A lone tryptophan marks the site on this target, a DUF4890 domain-containing protein. It sits near the C-terminus among other hydrophobic side chains, with arginines and lysines lining much of the surrounding surface.

Target sequence: MKKGALLFGLMLAATTIFAQDKPKSMKVRRDSVFTVMKLSDENRQKMHDAISESSKAQKAIKDDATLTDEQKKEKVTVIRKEMSAKEKVIMTPEQAQIWKDFNISIRKPKQ

Starting design, an 88-residue minibinder: SEEVERLIREIVQLLELLMNAIIIGDIDLAEDLIERIMIRIERLKREATDPEQRRQLRQLRKILKDIAREMIEEYGWENPTIRRVLRS

Structure prediction before any mutation:
Amino acid sequence: MKKGALLFGLMLAATTIFAQDKPKSMKVRRDSVFTVMKLSDENRQKMHDAISESSKAQKAIKDDATLTDEQKKEKVTVIRKEMSAKEKVIMTPEQAQIWKDFNISIRKPKQ
Amino acid sequence: SEEVERLIREIVQLLELLMNAIIIGDIDLAEDLIERIMIRIERLKREATDPEQRRQLRQLRKILKDIAREMIEEYGWENPTIRRVLRS
């Protein structure tokens, strides 16, 4: 399956990292994906905020030593459902498909 | 050597995956990738012998530290793993 490796230009990305002394910020890289999705400026900001909020909430639960593993799993599931609901409000079905394809692509085959 | 070249390629691949994991906000994946990178960096420290390999090692460590600092800024990640990256 070469499509996944091709889409993400793994070999090209490798040479790009060494050609740059430091990578572009993650917000800049995320905005590039949002540009492909044709998100409005307002909806880009909503996505940045939603991702940051969801990630911080999940991290806080993961780090909470008073919670059992089962409690952490349950609380993270709620946060993920809330994030999914926000995505459906922010994105059209067509935009959501592009975002989903990007999410899948980062789990490329071993190689 | 082949081993050093392989380690460098693997670290680069993992760094790209790490950046993408952060882009989508998958913190669990990001933490797993950091651990995988750190293991390989420690091995590369022991096996890199010539000046060019050592330069590449310094570049990879700098990139990881820059990413780790951004993780703190974006997500408030103050934990032992991130501190270990920044001190390494």

All structures and binding changes here come from computation, and none has been measured in the lab.

The binder's first helix runs from the target's F18, past M26 and R30, to W99, F102 and I106. Its second helix offers acidic side chains to target K62, while the third covers target F18, M26 and S55. Each trial changes the parent sequence, meaning the best binder so far.

## Trial 1: positions 26, 56 and 67

The changes are D26→E, Q56→G and I67→M. Loop residue D26 forms a salt bridge with target R107; in helix 3, Q56 rests against target F18 and I67 has no stable partner. With these applied, binding is presumably much reduced, and the variant cannot be placed reliably on the target. Glycine removes a side chain from F18 and may loosen the helix, though the other changes could contribute.

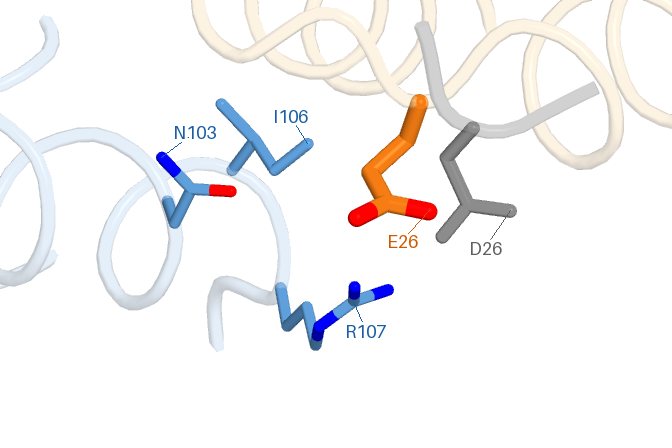
D26→E laid onto the parent's pose near target N103, I106 and R107, with the old side chain gray, the new one orange and target residues blue. In every panel, a dashed line is a polar contact in that particular model; a bond that most other predictions lack is treated as absent in the text.

## Trial 2: positions 29 and 66

L29→E alters a helix 2 residue that grazes target I106 and R107, and D66→N a helix 3 residue with no steady contact. The predicted consequence is preserved binding, and the parent stays. E29 finds no lasting partner, while N66 brushes target P23. Both positions seem peripheral in this pose.

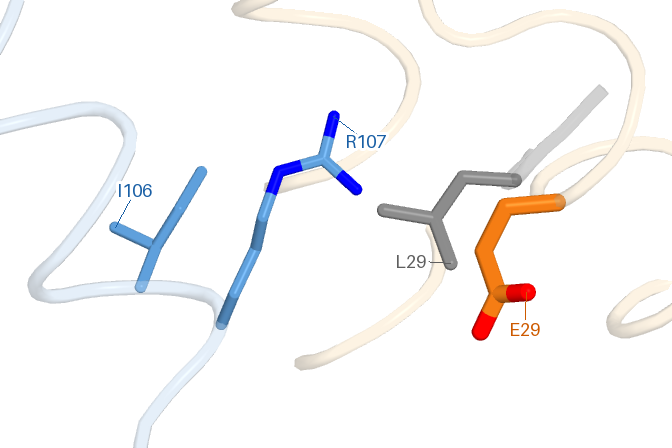
L29→E beside target I106 and R107.

## Trial 3: positions 13 and 24

Q13→V and I24→L both lie in helix 1. Q13 only skims target Q111, whereas I24 nestles against target W99, F102, N103 and I106. Predicted affinity falls sharply relative to the parent, with no dependable pose. I suspect this patch needs isoleucine's shape as well as its hydrophobicity, but valine, a poor helix former, could also hurt at 13.

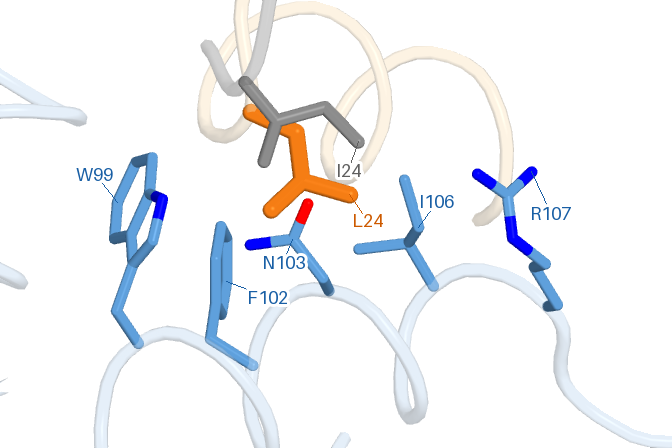
I24→L laid onto the parent's pose, among target W99, F102, N103 and I106.

## Trial 4: positions 70 and 75

E70→I and Y75→Q change helix 3. E70 lies against target S25 and M26 and hydrogen-bonds to the M26 backbone; Y75 covers target S55 and hydrogen-bonds to target R30. With both applied, binding is presumably far weaker, and no convincing complex emerges. Isoleucine's side chain cannot hydrogen-bond and glutamine lacks tyrosine's ring, so either loss could be responsible.

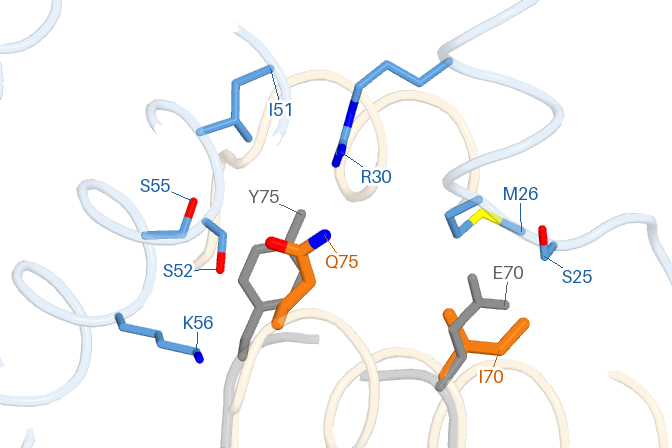
E70→I and Y75→Q laid onto the parent's pose, near target S25, M26, R30 and S55.

## Trial 5: positions 20 and 59

N20→V replaces a helix 1 residue touching target F102 and I106, and Q59→Y a helix 3 residue touching target F18. The computed consequence is greatly weakened binding, with the pose left uncertain. Position 20 may need a polar group despite its hydrophobic neighbors, or tyrosine may crowd F18.

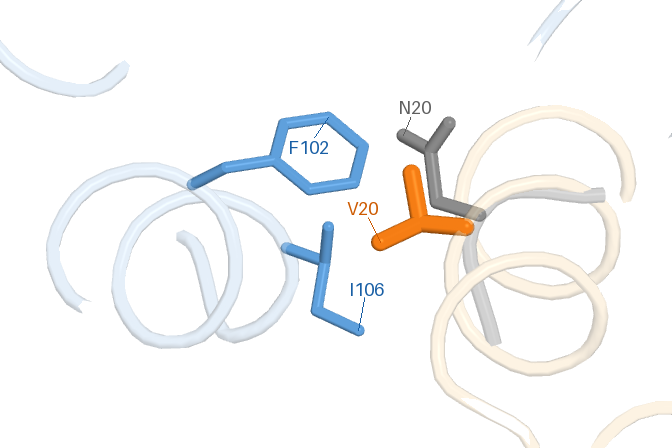
N20→V laid onto the parent's pose, next to target F102 and I106.

## Trial 6: positions 33 and 78

L33→Y is in helix 2 and E78→D in the loop after helix 3; neither old residue holds a steady target contact. Predicted affinity increases, and this variant becomes the parent sequence.

Y33 hydrogen-bonds to the backbone of target I106 and K108, and D78 makes a backbone hydrogen bond with target K59. Binder L29 and R36 also settle against the target's C-terminal tail, although Y75 loses its bond to target R30. Tyrosine's reach and hydroxyl plausibly secure that tail, but the gain belongs to the pair of changes.

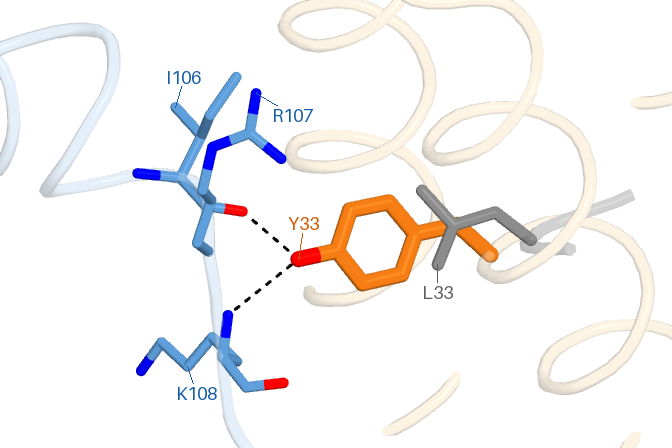
L33→Y beside target I106, R107 and K108.

## Trial 7: positions 20 and 79

The changes are N20→D, where asparagine touches target F102 and I106, and N79→S, at a loop position without a stable partner. With these applied, binding is presumably enhanced, and both are carried forward.

D20 keeps the packing and adds a salt bridge to target R29, which binder E16 now pairs with too; S79 merely brushes target K59. Aspartate offers nearly the same shape as asparagine with a complementary charge, something the earlier valine could not. That is the likeliest explanation, though it is not tested alone.

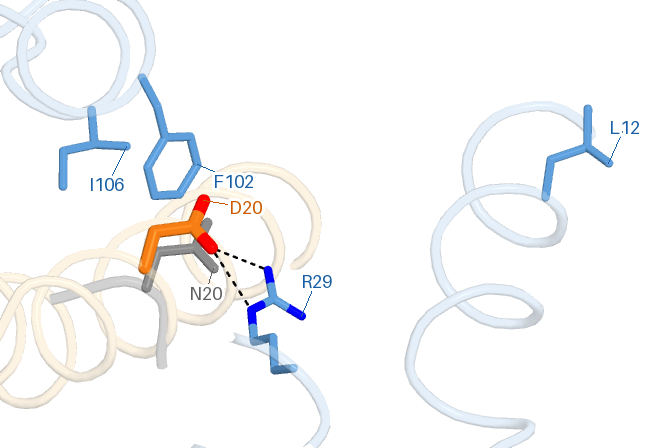
N20→D among target L12, R29, F102 and I106.

## Trial 8: positions 36 and 60

R36→M alters a helix 2 residue lying against target K110, and L60→V a helix 3 residue against target F18. The predicted consequence is weakened binding, so the parent stands. M36 only grazes target Q111. V60 still reaches F18, but binder L15 loses target I17. A looser hold on the tail or thinner packing around F18 could account for it.

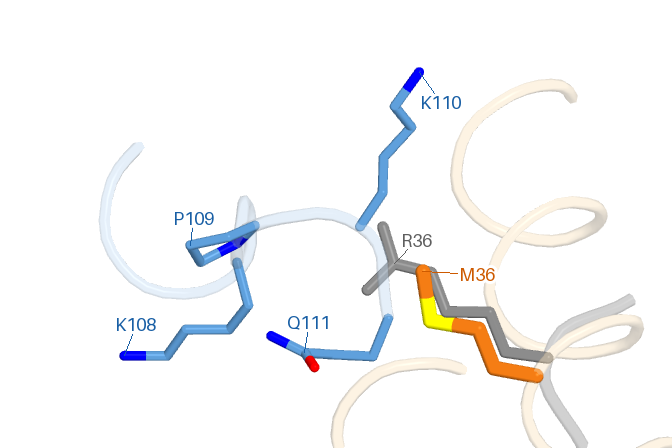
R36→M along target K108, P109, K110 and Q111.

## Trial 9: positions 5 and 25

E5→D shortens a helix 1 residue with no steady contact. G25→D adds a side chain in the loop between helices 1 and 2, where glycine lightly touches target I51, S55 and Q58. Predicted affinity drops steeply against the parent, and no trustworthy pose remains. The turn probably depends on glycine's small size or backbone freedom, though D5 could also weaken its helix.

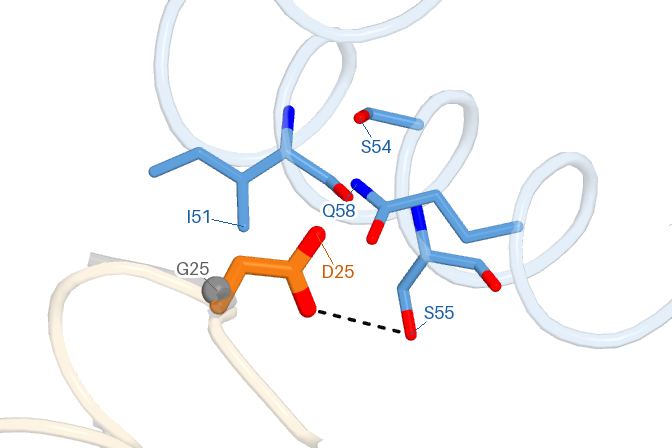
G25→D near target I51, S54, S55 and Q58.

## Trial 10: positions 25 and 27

G25→Q changes the same turn, and I27→E replaces a helix 2 residue packed against target K59 and K62. With both applied, binding is presumably much reduced.

The new contacts look attractive: Q25 meets target I51 and hydrogen-bonds to target S55, and E27 forms a salt bridge with target K59. However, binder E70, Y75 and D78 lose contacts with target S25, M26 and K59, respectively. A side chain at 25 may wedge the partners apart, which would fit the aspartate result too.

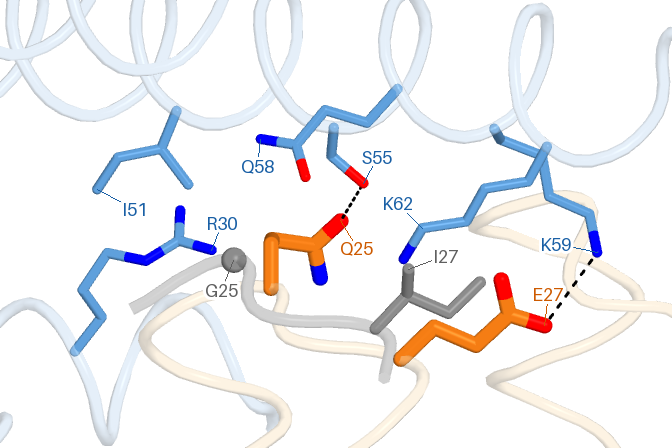
G25→Q and I27→E near target I51, S55, K59 and K62.

## Trial 11: positions 36, 59 and 63

The changes are R36→K, Q59→L and I63→V, whose old residues touch target K110, F18 and I17, respectively. The modelled consequence is weakened binding. L59 and V63 keep their partners, but K36 has none. The bonds from binder Y33 to target K108 and from binder E16 to target R29 also disappear. As with methionine at 36, losing arginine may loosen the tail, although neither trial isolates it.

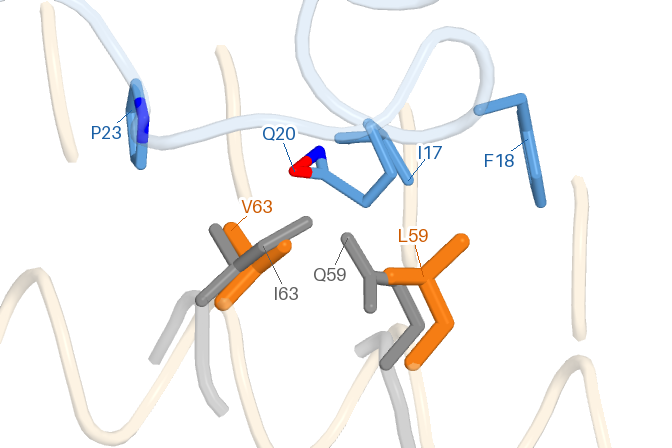
Q59→L and I63→V beside target I17, F18, Q20 and P23.

## Trial 12: positions 19 and 33

M19→W enlarges a helix 1 residue lying against target M26 and R29. Y33→D replaces the tyrosine bonded to the backbone of target I106 and K108. Predicted affinity decreases greatly, and the binder has no well-defined placement. Tryptophan may not fit where flexible methionine does, and aspartate is probably too short to reach the tail.

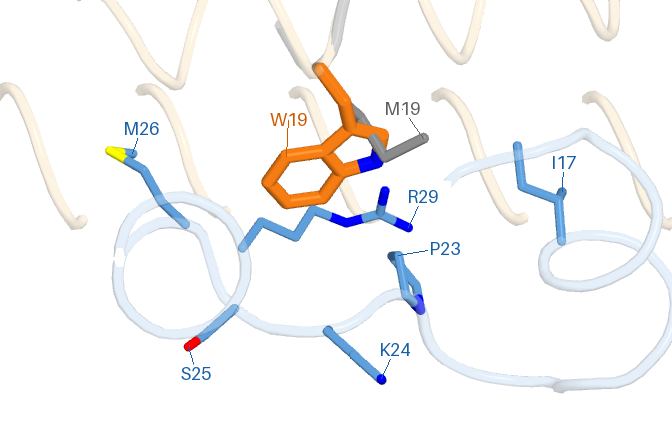
M19→W laid onto the parent's pose, near target I17, M26 and R29.

## Trial 13: positions 23, 28 and 29

I23→L alters a helix 1 residue set among target M26, R29, R30 and F102. In helix 2, D28→E lengthens a salt-bridge partner of target K62, and L29→I reshapes a residue against target I106 and R107. With all three applied, binding is presumably far weaker.

L23 stays in the pocket, trading target M26 for W99. E28 loses the salt bridge, I29 makes only glancing contact, and binder L17 slips off target I106. These conservative changes seem to add up to a poorer fit, with no single culprit evident.

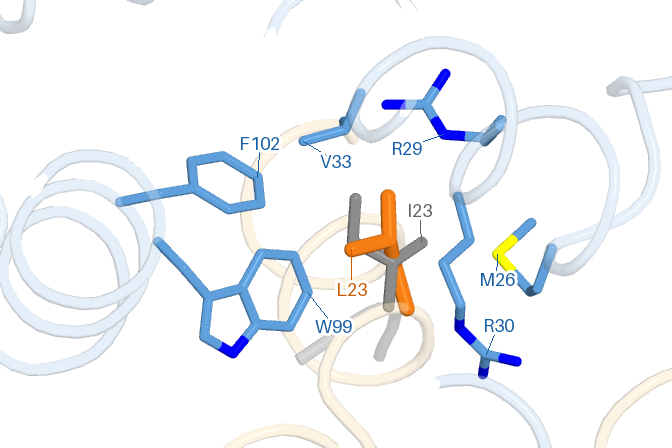
I23→L among target M26, R29, R30, W99 and F102.

## Trial 14: positions 29 and 31

L29→N and E31→N both fall in helix 2, where L29 rests on target I106 and R107 and E31 pairs with target K62. The predicted consequence is severely weakened binding. N29 just reaches target K108, N31 has no steady partner, and binder E16 loses target R29. Since glutamate at 29 was tolerated in the starting design, I lean toward the lost charge at 31, or asparagine's low helix propensity, as the cause.

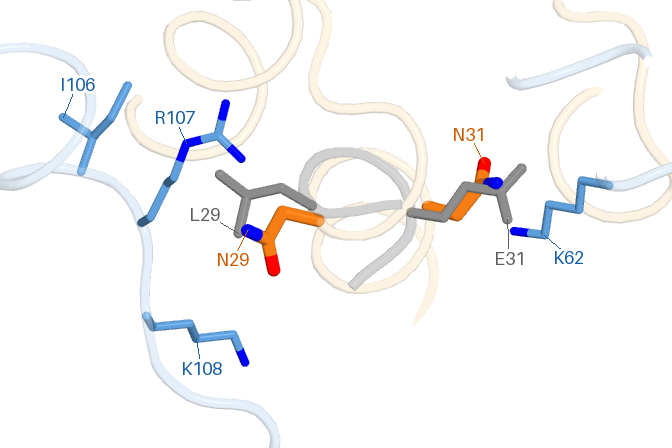
L29→N and E31→N near target K62, I106, R107 and K108.

## Trial 15: positions 23, 27 and 62

I23→V trims the residue among target M26, R29, R30 and F102. I27→L changes the one against target K59 and K62, and K62→R alters the binder's own lysine in helix 3, which skims target D21. Predicted affinity increases, and all three enter the parent sequence.

V23 trades target M26 for W99 and keeps its backbone hydrogen bond with target R30. L27 moves onto target S55, and R62 has no steady partner. Binder I22, Q59 and E74 gain hydrogen bonds involving backbone, with target R30, Q20 and S52. A smaller residue at 23 may let the binder seat better, but leucine made similar contacts, so those alone do not explain the gain. Binder E31 also loses its salt bridge, which is evidently dispensable here.

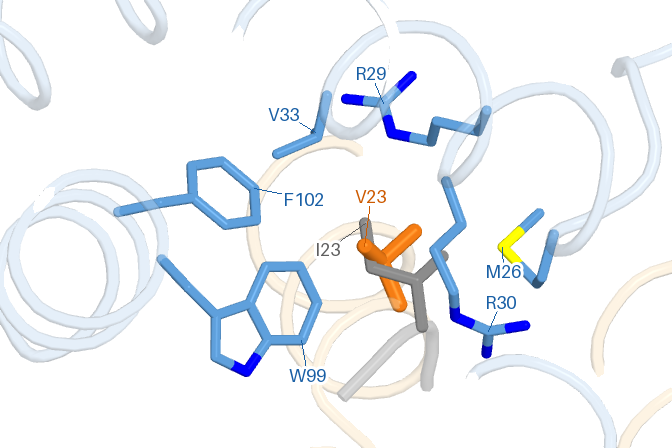
I23→V among target M26, R29, R30, W99 and F102.

## Trial 16: positions 19, 27 and 63

M19→D, L27→R and I63→F replace residues that touch, in turn, target M26 and R29, target S55, and target I17 and P23. With these applied, binding is presumably reduced by a wide margin, and no reliable pose is found. Aspartate gives up methionine's hydrophobic packing, arginine brings positive charge near the target's lysines, and phenylalanine may be too bulky. Any of these could matter.

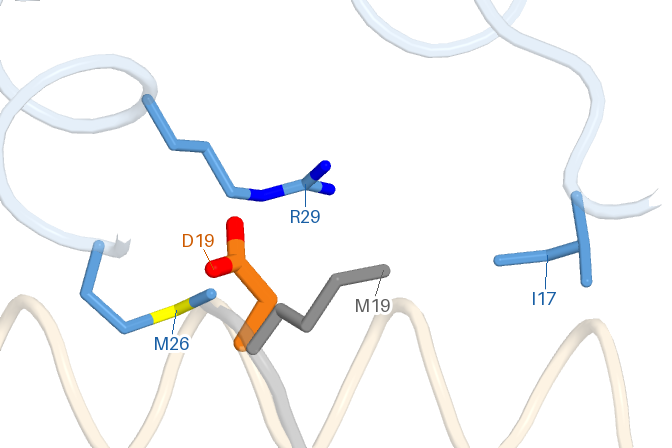
M19→D laid onto the parent's pose, beside target I17, M26 and R29.

## Trial 17: positions 13 and 70

Q13→R changes a helix 1 residue now without steady contact. E70→D shortens the glutamate that lies on target S25 and M26 and bonds to the M26 backbone. The computed consequence is weakened binding, and the parent stays. R13 finds no partner, D70 hardly reaches M26, and binder V23 and Y75 lose target W99 and M26, respectively. Together with the isoleucine variant, this suggests that position 70 needs both length and a hydrogen-bond acceptor.

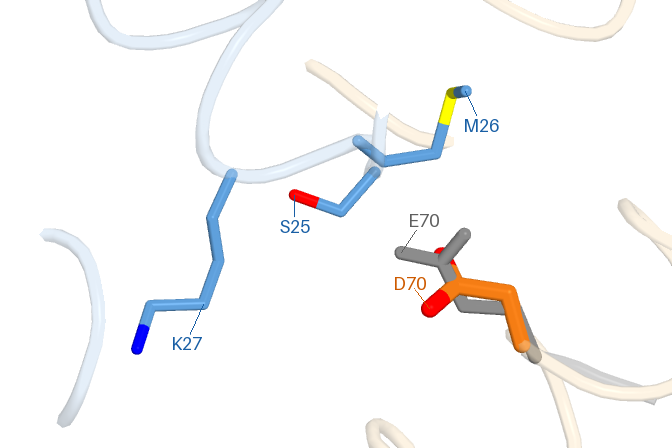
E70→D beside target S25, M26 and K27.

## What this target wants

The best design comes from trial 15 and carries N20→D, I23→V, I27→L, L33→Y, K62→R, E78→D and N79→S. Its interface is modelled with confidence, and its predicted binding is far better than that of the start.

Final sequence: SEEVERLIREIVQLLELLMDAIVIGDLDLAEDYIERIMIRIERLKREATDPEQRRQLRQLRRILKDIAREMIEEYGWDSPTIRRVLRS

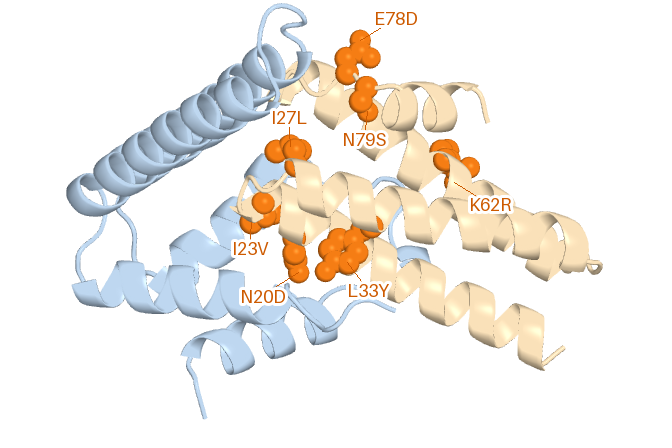
The final complex, with the target pale blue, the binder pale orange and side chains that differ from the start as orange spheres.

Because the changes came in groups, single-position preferences remain inferences. The predictions favor a closely fitted hydrophobic center on the binder: M19 against target M26, and β-branched V23 and I24 against target W99 and F102. Binder I8, V12, L60 and I63 supply aliphatic cover for target I17 and F18, and L27 rests on target S55.

Around this center, they favor acidic residues facing the target's basic ones: E16 and D20 for target R29, D26 for target R107, and D28 for target K62. Long hydrogen-bonding side chains hold the edges, with Y33 reaching the backbone of target I106, E70 the backbone of target M26, and Y75 reaching target R30.

The predictions argue against any side chain at binder position 25, bulk or charge at 19, leucine at 23 or 24, shortening E70 and replacing R36. Even a new salt bridge is no guarantee of better predicted binding when it comes with lost contacts elsewhere.